# Nanobody variants against a cupin superfamily enzyme

The target was a cupin superfamily enzyme from Gammaproteobacteria, possibly a single domain of it, and the starting design was a 125-residue nanobody. All structures and outcomes here are model predictions, untested by experiment.

Target: MPEIKIVKNPTEDFLKQIGVASWETWDCPVTEFRLDFDETEKAYILEGEIVVTPDGAASVTIVPGDYVEFPAGLKSMWRVTKQLKKHYSYD

Starting design: QVQLQESGGGTVQPGGSLKLSCSAAPEFFSMFLSVGWFRQAPGQEREFVAGIRLSGGSTYYADSVKGRFTISRDNAMNAVYLQMNSVKAEDTAVYYCAARVSGRIIRSAELYNYWGQGTQVTVSS

Predicted starting complex, target first:
Amino acid sequence: MPEIKIVKNPTEDFLKQIGVASWETWDCPVTEFRLDFDETEKAYILEGEIVVTPDGAASVTIVPGDYVEFPAGLKSMWRVTKQLKKHYSYD
Amino acid sequence: QVQLQESGGGTVQPGGSLKLSCSAAPEFFSMFLSVGWFRQAPGQEREFVAGIRLSGGSTYYADSVKGRFTISRDNAMNAVYLQMNSVKAEDTAVYYCAARVSGRIIRSAELYNYWGQGTQVTVSS
């Protein structure tokens, strides 16, 4: 079962080392949809809130300041509860 | 409620041209990483026609349409277009617009999150 990795409020040094500031940004209004990951996504949450429910597992709530990895093979339902902005990368 | 709206379908003579449009409300367009056009003839699976990554503007085409069709984006209109030139009888199909909100693979229909209702293109001899 693929698991979501969450690091709350990582250090600035960590964020600089992985280059978060150069990643693309993504904006999403309050909405809900299925999101199945065919490749691992690394994300850093700038604004908003999402509740991600992996198939067959408990929900996780993701908030600003979270660094997250959504693993390849994850099948999930996303519920964006506050308009979300994130940096993301597939590298 | 994300809704993709196709328009521009219709009847066209072989060798002619047609322009399809795909639009969505601006707030939903911001969540799309890529937009693709797919088509389906009766009794066939949906097949990839063309795709565009909205960041950077990279475009992708099925071999069967390369050089004849052009996918493009209009930043001001929150719309994606499929310009179909030199159309052939084999291009007759229902054309679907689709959008992905994650990932980089363009050609696989099962990975697309949102779909329009489709617009018929008929190339009549």
């Amino acid at each position: 079962m693929p698991e979501i990795k969450i690091v709350k409020n990582p250090t600035e040094d960590f964020l600089k080392q992985i280059g978060v500031a150069s990643w693309e940004t993504w904006d999403c209004p309050v909405t809900e949809f299925r999101l199945d990951f065919d490749e691992t996504e690394k994300a850093y949450i700038l604004e908003g809130e999402i509740v991600v429910t992996p198939d067959g597992a408990a929900s996780v709530t993701i908030v600003p300041g979270d660094y997250v990895e959504f693993p390849a093979g994850l099948k999930s339902m996303w519920r964006v509860t506050k308009q979300l902005k994130k940096h993301y990368s597939y590298d | 409620q994300v809704q993709l709206q196709e328009s521009g379908g219709g009847t066209v003579q072989p060798g002619g041209s047609l322009k399809l449009s795909c639009s969505a409300a601006p707030e939903f367009f911001s969540m799309f990483l890529s937009v693709g056009w797919f088509r389906q003839a009766p009794g066939q699976e949906r097949e990839f026609v063309a795709g565009i990554r909205l960041s950077g503007g990279s475009t992708y085409y099925a071999d069967s349409v390369k050089g004849r069709f052009t996918i493009s984006r209009d930043n001001a209109m929150n719309a994606v277009y499929l310009q179909m030139n030199s159309v052939k009888a084999e291009d007759t199909a229902v054309y679907y617009c689709a959008a992905r909100v994650s990932g980089r693979i363009i050609r696989s229909a099962e990975l697309y999150n949102y779909w329009g209702q489709g617009t018929q293109v008929t190339v009549s001899s």

Residues are numbered sequentially along each chain, without an antibody numbering scheme. The binder's CDR1 lay against target W26–P29, F33, Y88 and Y90, while CDR2 reached target E24. CDR3 ran along target F33–L35 and met the acidic D38, E39 and D91. Each variant was compared with the baseline, the best design up to that point.

## S30→I and I105→H

Binder S30 lay against target D27 and hydrogen-bonded to its backbone; binder I105 only grazed target D38 and E39. Predicted affinity rose, and this variant became the baseline. I30 still packed on D27, and H105 hydrogen-bonded to D38. Either change may have outweighed the loss of the bonds from binder S30 and M31 to D27, and of binder Y114's contact with target F33.

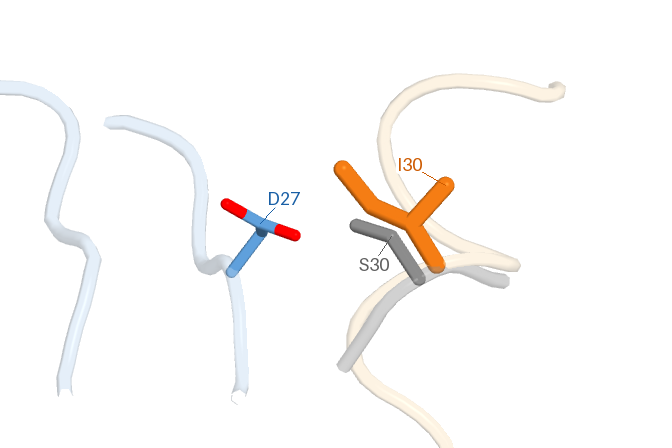
S30→I beside target D27, with the old side chain gray, the new one orange and target residues blue. Dashes in these pictures mark polar contacts in a single prediction; the text follows the consensus of the predictions, so the two can differ.

## F28→W and S102→A

Binder F28 rested on target P29, and binder S102 on target L35. The score was essentially unchanged, so the baseline stayed. W28 also reached target T31, and A102 kept the L35 contact, suggesting that the serine hydroxyl contributed little.

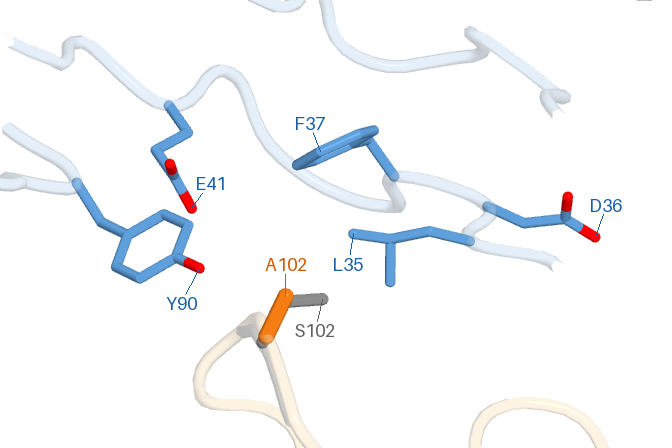
S102→A among target L35, D36, F37, E41 and Y90.

## I30→V and R104→H

Binder I30 touched target D27. Binder R104 formed salt bridges with target E39 and D91, bonded to E39 through its backbone and packed on Y90. The calculation strongly disfavored the pair. V30 still touched D27 and H104 hydrogen-bonded to E39, but the salt bridges were gone. Histidine, shorter and mostly neutral, was probably a poor match for this acidic patch.

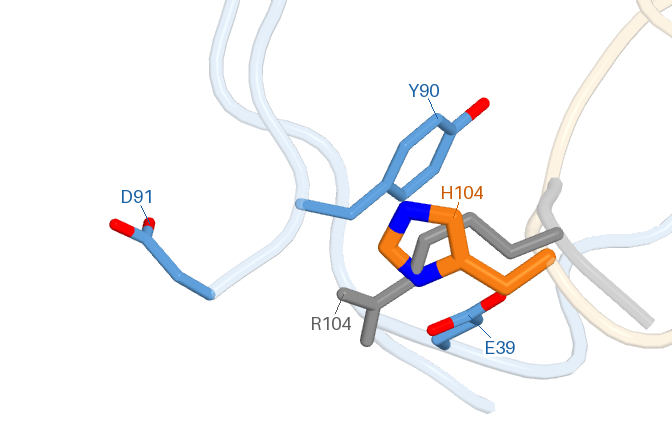
R104→H beside target E39, Y90 and D91.

## R100→Y and S102→F

Binder R100 paired with the charge of target D38, and binder S102 touched target L35. Predicted affinity fell sharply. Y100 had no stable partner, F102 packed on target L35 and F37, and binder R104 stopped packing on target E39. The lost salt bridge or the added bulk could have been responsible.

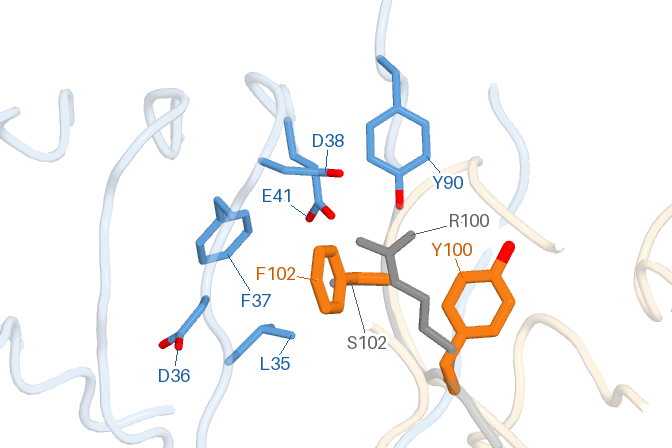
S102→F and R100→Y near target L35–D38, E41 and Y90.

## M31→V and H105→Y

Binder M31 bonded through its backbone to target W26 and nestled among W26, C28, P29 and F33; binder H105 hydrogen-bonded to target D38. This variant was far inferior by the score. It could not be placed reliably on the target, so no contacts could explain the result.

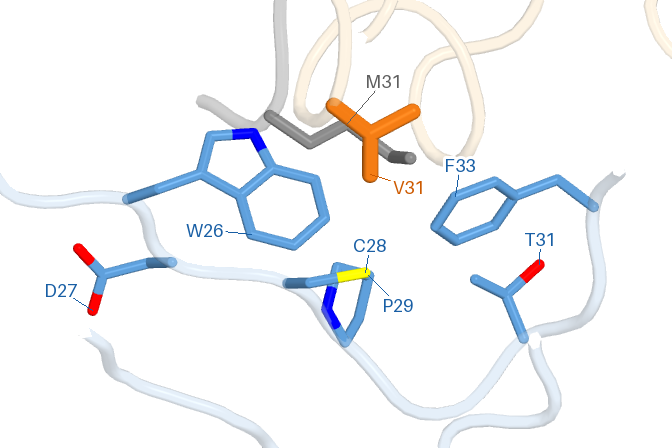
M31→V at the site of target W26–P29, T31 and F33.

## S55→Y and R100→K

Binder S55 hydrogen-bonded to target E24, and binder R100 formed its salt bridge with target D38. Together, the changes were heavily disfavored by the calculation. Y55 merely leaned on E24, and K100 made no lasting contact despite its positive charge. Arginine's reach and broad charged group may have mattered, although the lost E24 bond could also have contributed.

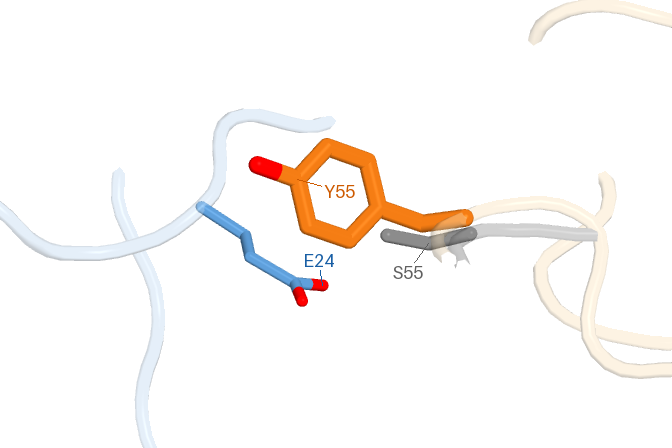
S55→Y beside target E24.

## R104→N and H105→N

Binder R104 bridged target E39 and D91 and packed on Y90, while binder H105 bonded to target D38. Predicted affinity fell. N104 hydrogen-bonded to E39 but lost the salt bridges and the Y90 contact, and N105 only brushed D38 and E39. As with histidine at 104, neutral hydrogen bonding apparently did not replace charge pairing.

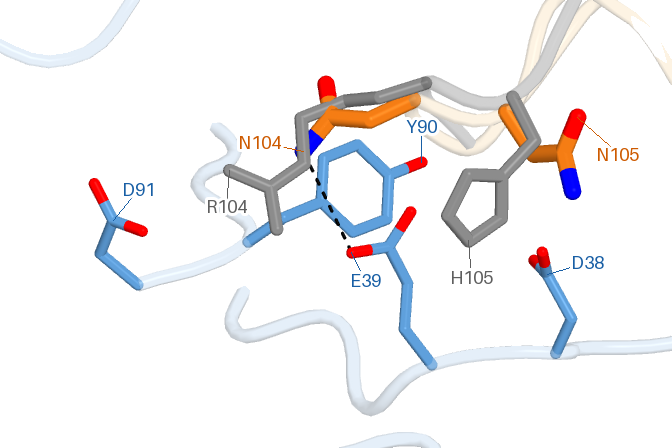
R104→N and H105→N near target D38, E39, Y90 and D91.

## E27→Y and M31→L

Binder E27 scarcely reached target P29, whereas binder M31 packed on target W26, C28, P29 and F33. By the score, the result was much inferior. Y27 packed on P29, but L31 kept only F33 and the backbone bond to W26. Binder F28 and I30 lost their contacts, and R104 its backbone bond, despite gains at R53 and V101. Branched leucine may have fitted less well than flexible methionine, or Y27 may have displaced the loop.

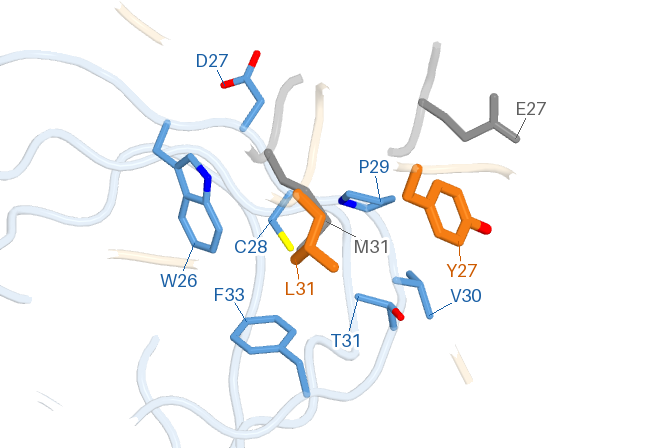
M31→L and E27→Y against target W26–T31 and F33.

## L33→F and S55→T

Binder L33 sat against target W26 and Y88, and binder S55 bonded to target E24. The pair brought a large fall in predicted affinity. F33 of the binder packed on target Y88 and Y90, leaving W26, and T55 lost the E24 bond. Either loss may have outweighed new contacts made by binder M31 and S102.

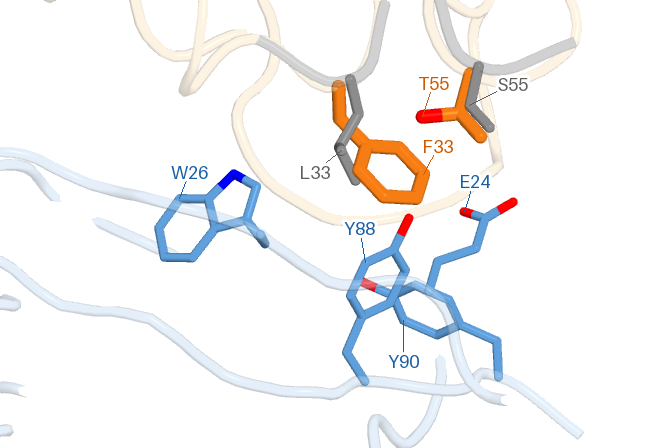
L33→F and S55→T near target E24, W26, Y88 and Y90.

## V101→I and H105→N

Binder V101 packed on target F33, and binder H105 bonded to target D38. The calculation favored this variant, and both changes entered the baseline. I101 reached target L35 as well as F33, while N105 hardly touched D38. Binder M31 stopped packing on target W26, and binder N113 lost its bond to the target R34 backbone. Fuller hydrophobic packing by isoleucine was the likeliest benefit, though it was not isolated.

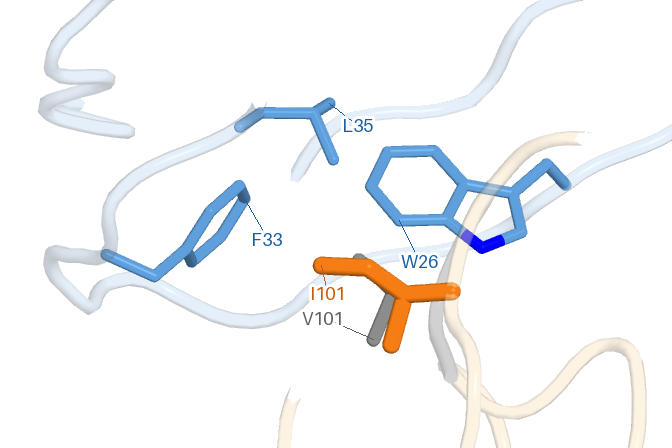
V101→I beside target W26, F33 and L35.

## S102→N

Binder S102 lay against target L35. With this single change, predicted affinity rose, and N102 was carried forward. It kept L35 and added a hydrogen bond to the backbone of target D36. The longer amide side chain probably reached a partner that serine could not.

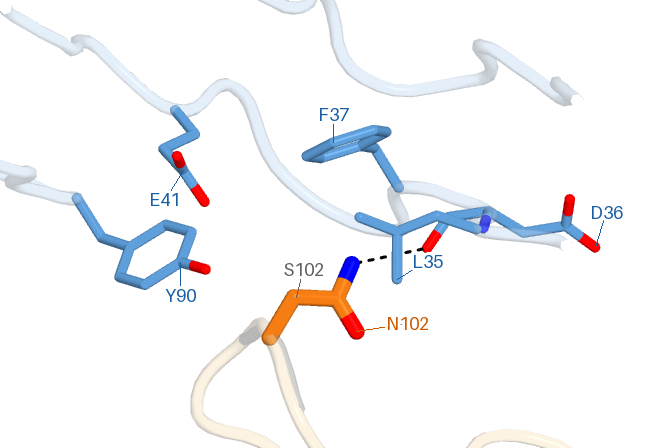
S102→N among target L35, D36, F37, E41 and Y90.

## G103→S and L111→I

Binder G103 made a backbone hydrogen bond to target Y90, and binder L111 packed on target D38. The variant proved far inferior by the score. No dependable binding arrangement emerged, leaving the role of each change unresolved.

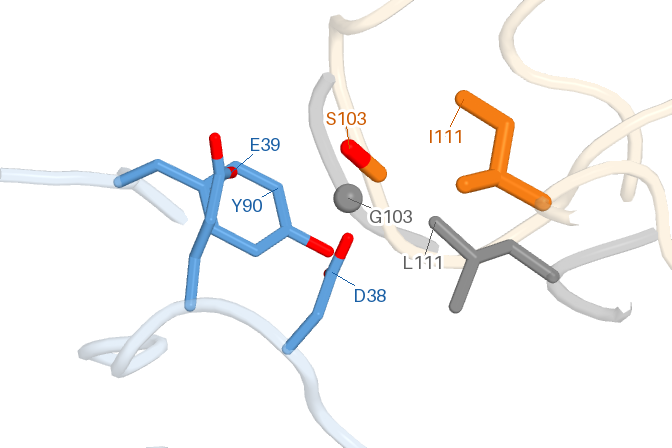
G103→S and L111→I at the site of target D38, E39 and Y90.

## G103→L

Binder G103, whose backbone bonded to target Y90, was changed alone. Predicted affinity fell steeply, and the placement was again unreliable. Taken with the serine variant, this suggested that the position had no room for a side chain, or needed a backbone shape that glycine adopts most easily.

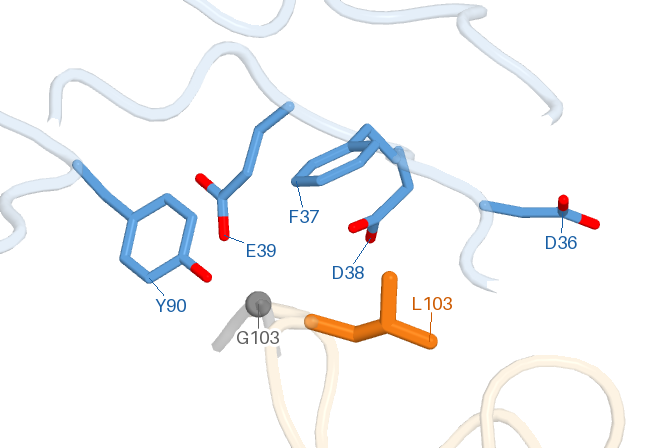
G103→L laid onto the earlier design's pose, near target D36–E39 and Y90.

## L33→Y and I101→M

Binder L33 touched target W26 and Y88, and binder I101 now packed on target W26, F33 and L35. The calculation strongly disfavored these changes. Y33 retained only Y88 and M101 only target F33, although binder M31, R53 and N113 gained contacts. Both side chains seemed to fit the hydrophobic surface less well than their compact, branched predecessors.

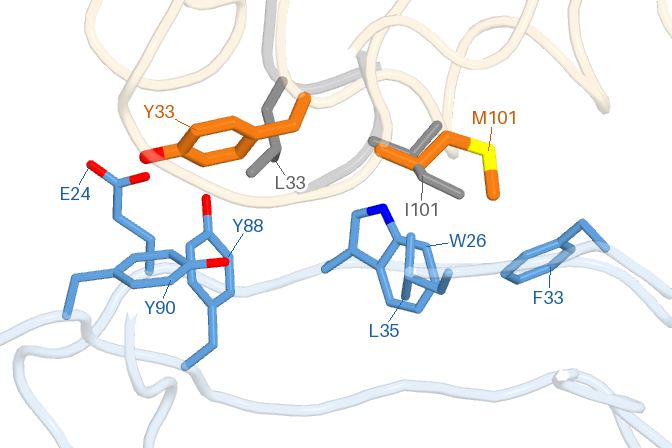
L33→Y and I101→M near target E24, W26, F33, L35, Y88 and Y90.

## M31→F and R104→L

Binder M31 packed on target C28, P29 and F33, and binder R104 bridged target E39 and D91. Predicted affinity fell a long way. F31 kept methionine's contacts and added packing on target W26, but binder F28 left target P29. L104 preserved the packing and backbone bond without the salt bridges, the loss common to every replacement at 104 and thus a likely cause.

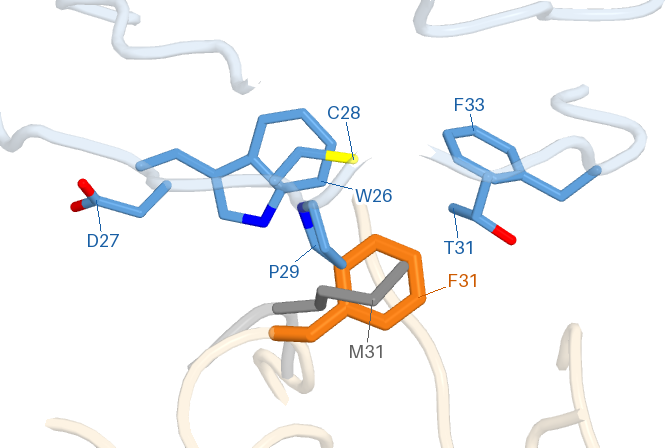
M31→F among target W26–P29, T31 and F33.

## N102→D

Binder N102 touched target L35 and bonded to the D36 backbone. Aspartate was inferior by the score. It gained a salt bridge with target K86 and a hydrogen bond to Y90, and binder I101 and N113 also gained bonds. However, it lost the D36 bond and sat close to target E41, where like-charge repulsion probably added to the cost.

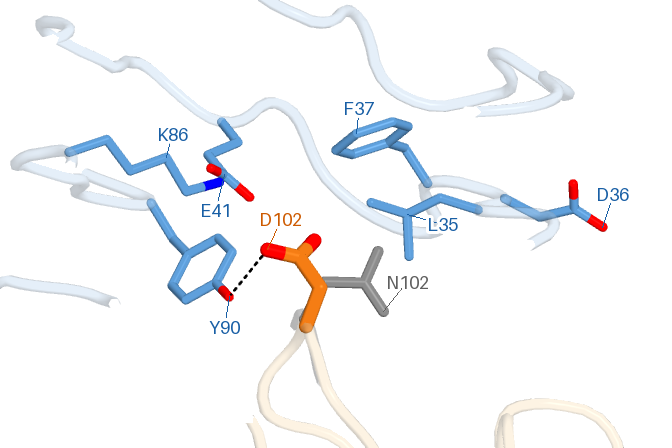
N102→D among target L35, D36, F37, E41, K86 and Y90.

## L33→I

Binder L33 packed on target W26 and Y88. Predicted affinity held about level, and leucine was retained. I33 kept the same partners, unlike the aromatic replacements, suggesting that a medium aliphatic side chain suited this spot.

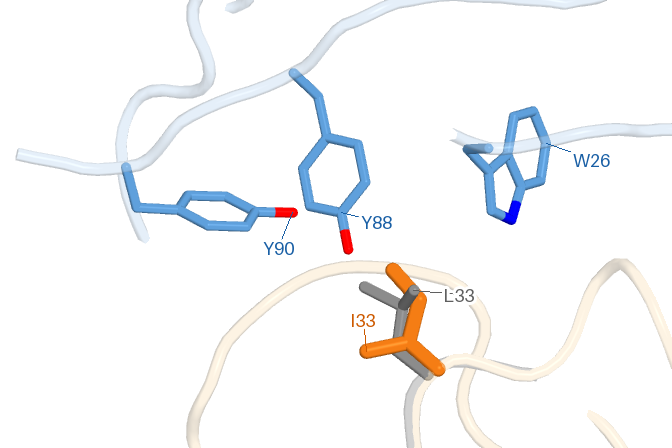
L33→I beside target W26, Y88 and Y90.

## F28→Y and F29→Y

Binder F28 rested on target P29, while binder F29 had no stable target partner. The calculation showed no real preference, and the baseline stood. Y28 still packed on P29 and Y29 stayed unengaged, so the added hydroxyls apparently had little to do.

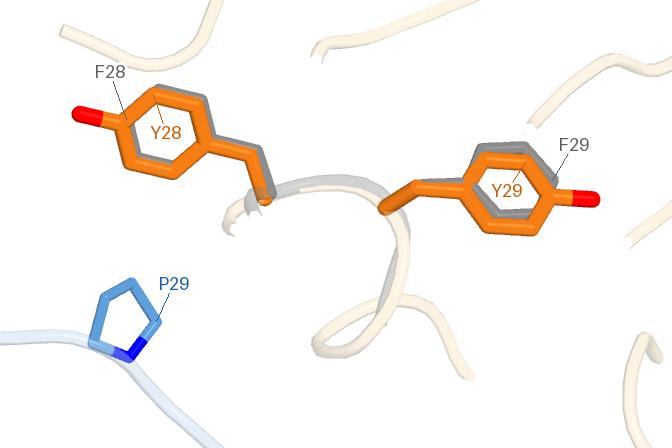
F28→Y and F29→Y near target P29.

## The final design

The best design carried S30→I, V101→I, S102→N and I105→N. It was far superior to the start by the score, with a confidently predicted interface.

Final design: QVQLQESGGGTVQPGGSLKLSCSAAPEFFIMFLSVGWFRQAPGQEREFVAGIRLSGGSTYYADSVKGRFTISRDNAMNAVYLQMNSVKAEDTAVYYCAARINGRNIRSAELYNYWGQGTQVTVSS

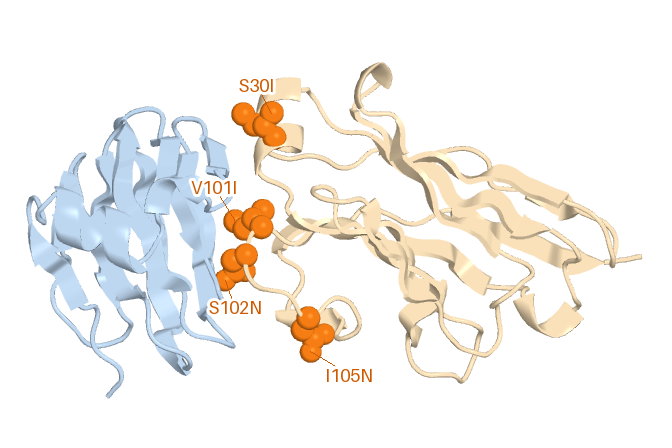
The final complex, with the target pale blue, the binder pale orange and side chains that differ from the start as orange spheres.

## What this target wants from a binder

The predictions favored hydrophobic packing across target W26, P29, F33, L35 and Y88. On the binder, this meant an aromatic ring at 28, methionine at 31, leucine or isoleucine at 33 and isoleucine at 101, with I30 resting on target D27. On the acidic side, they favored binder R100 against target D38, R104 against E39 and D91, and S55 bonding to E24. Much of this evidence came from paired changes, so individual contributions remained uncertain.

Single changes gave the clearest guidance: the calculation favored a neutral amide at binder 102, reaching the target D36 backbone, and glycine at 103, bonding to target Y90. It argued against a negative charge at 102 or a side chain at 103 and, less directly, against aromatic rings at 33 or replacing either arginine.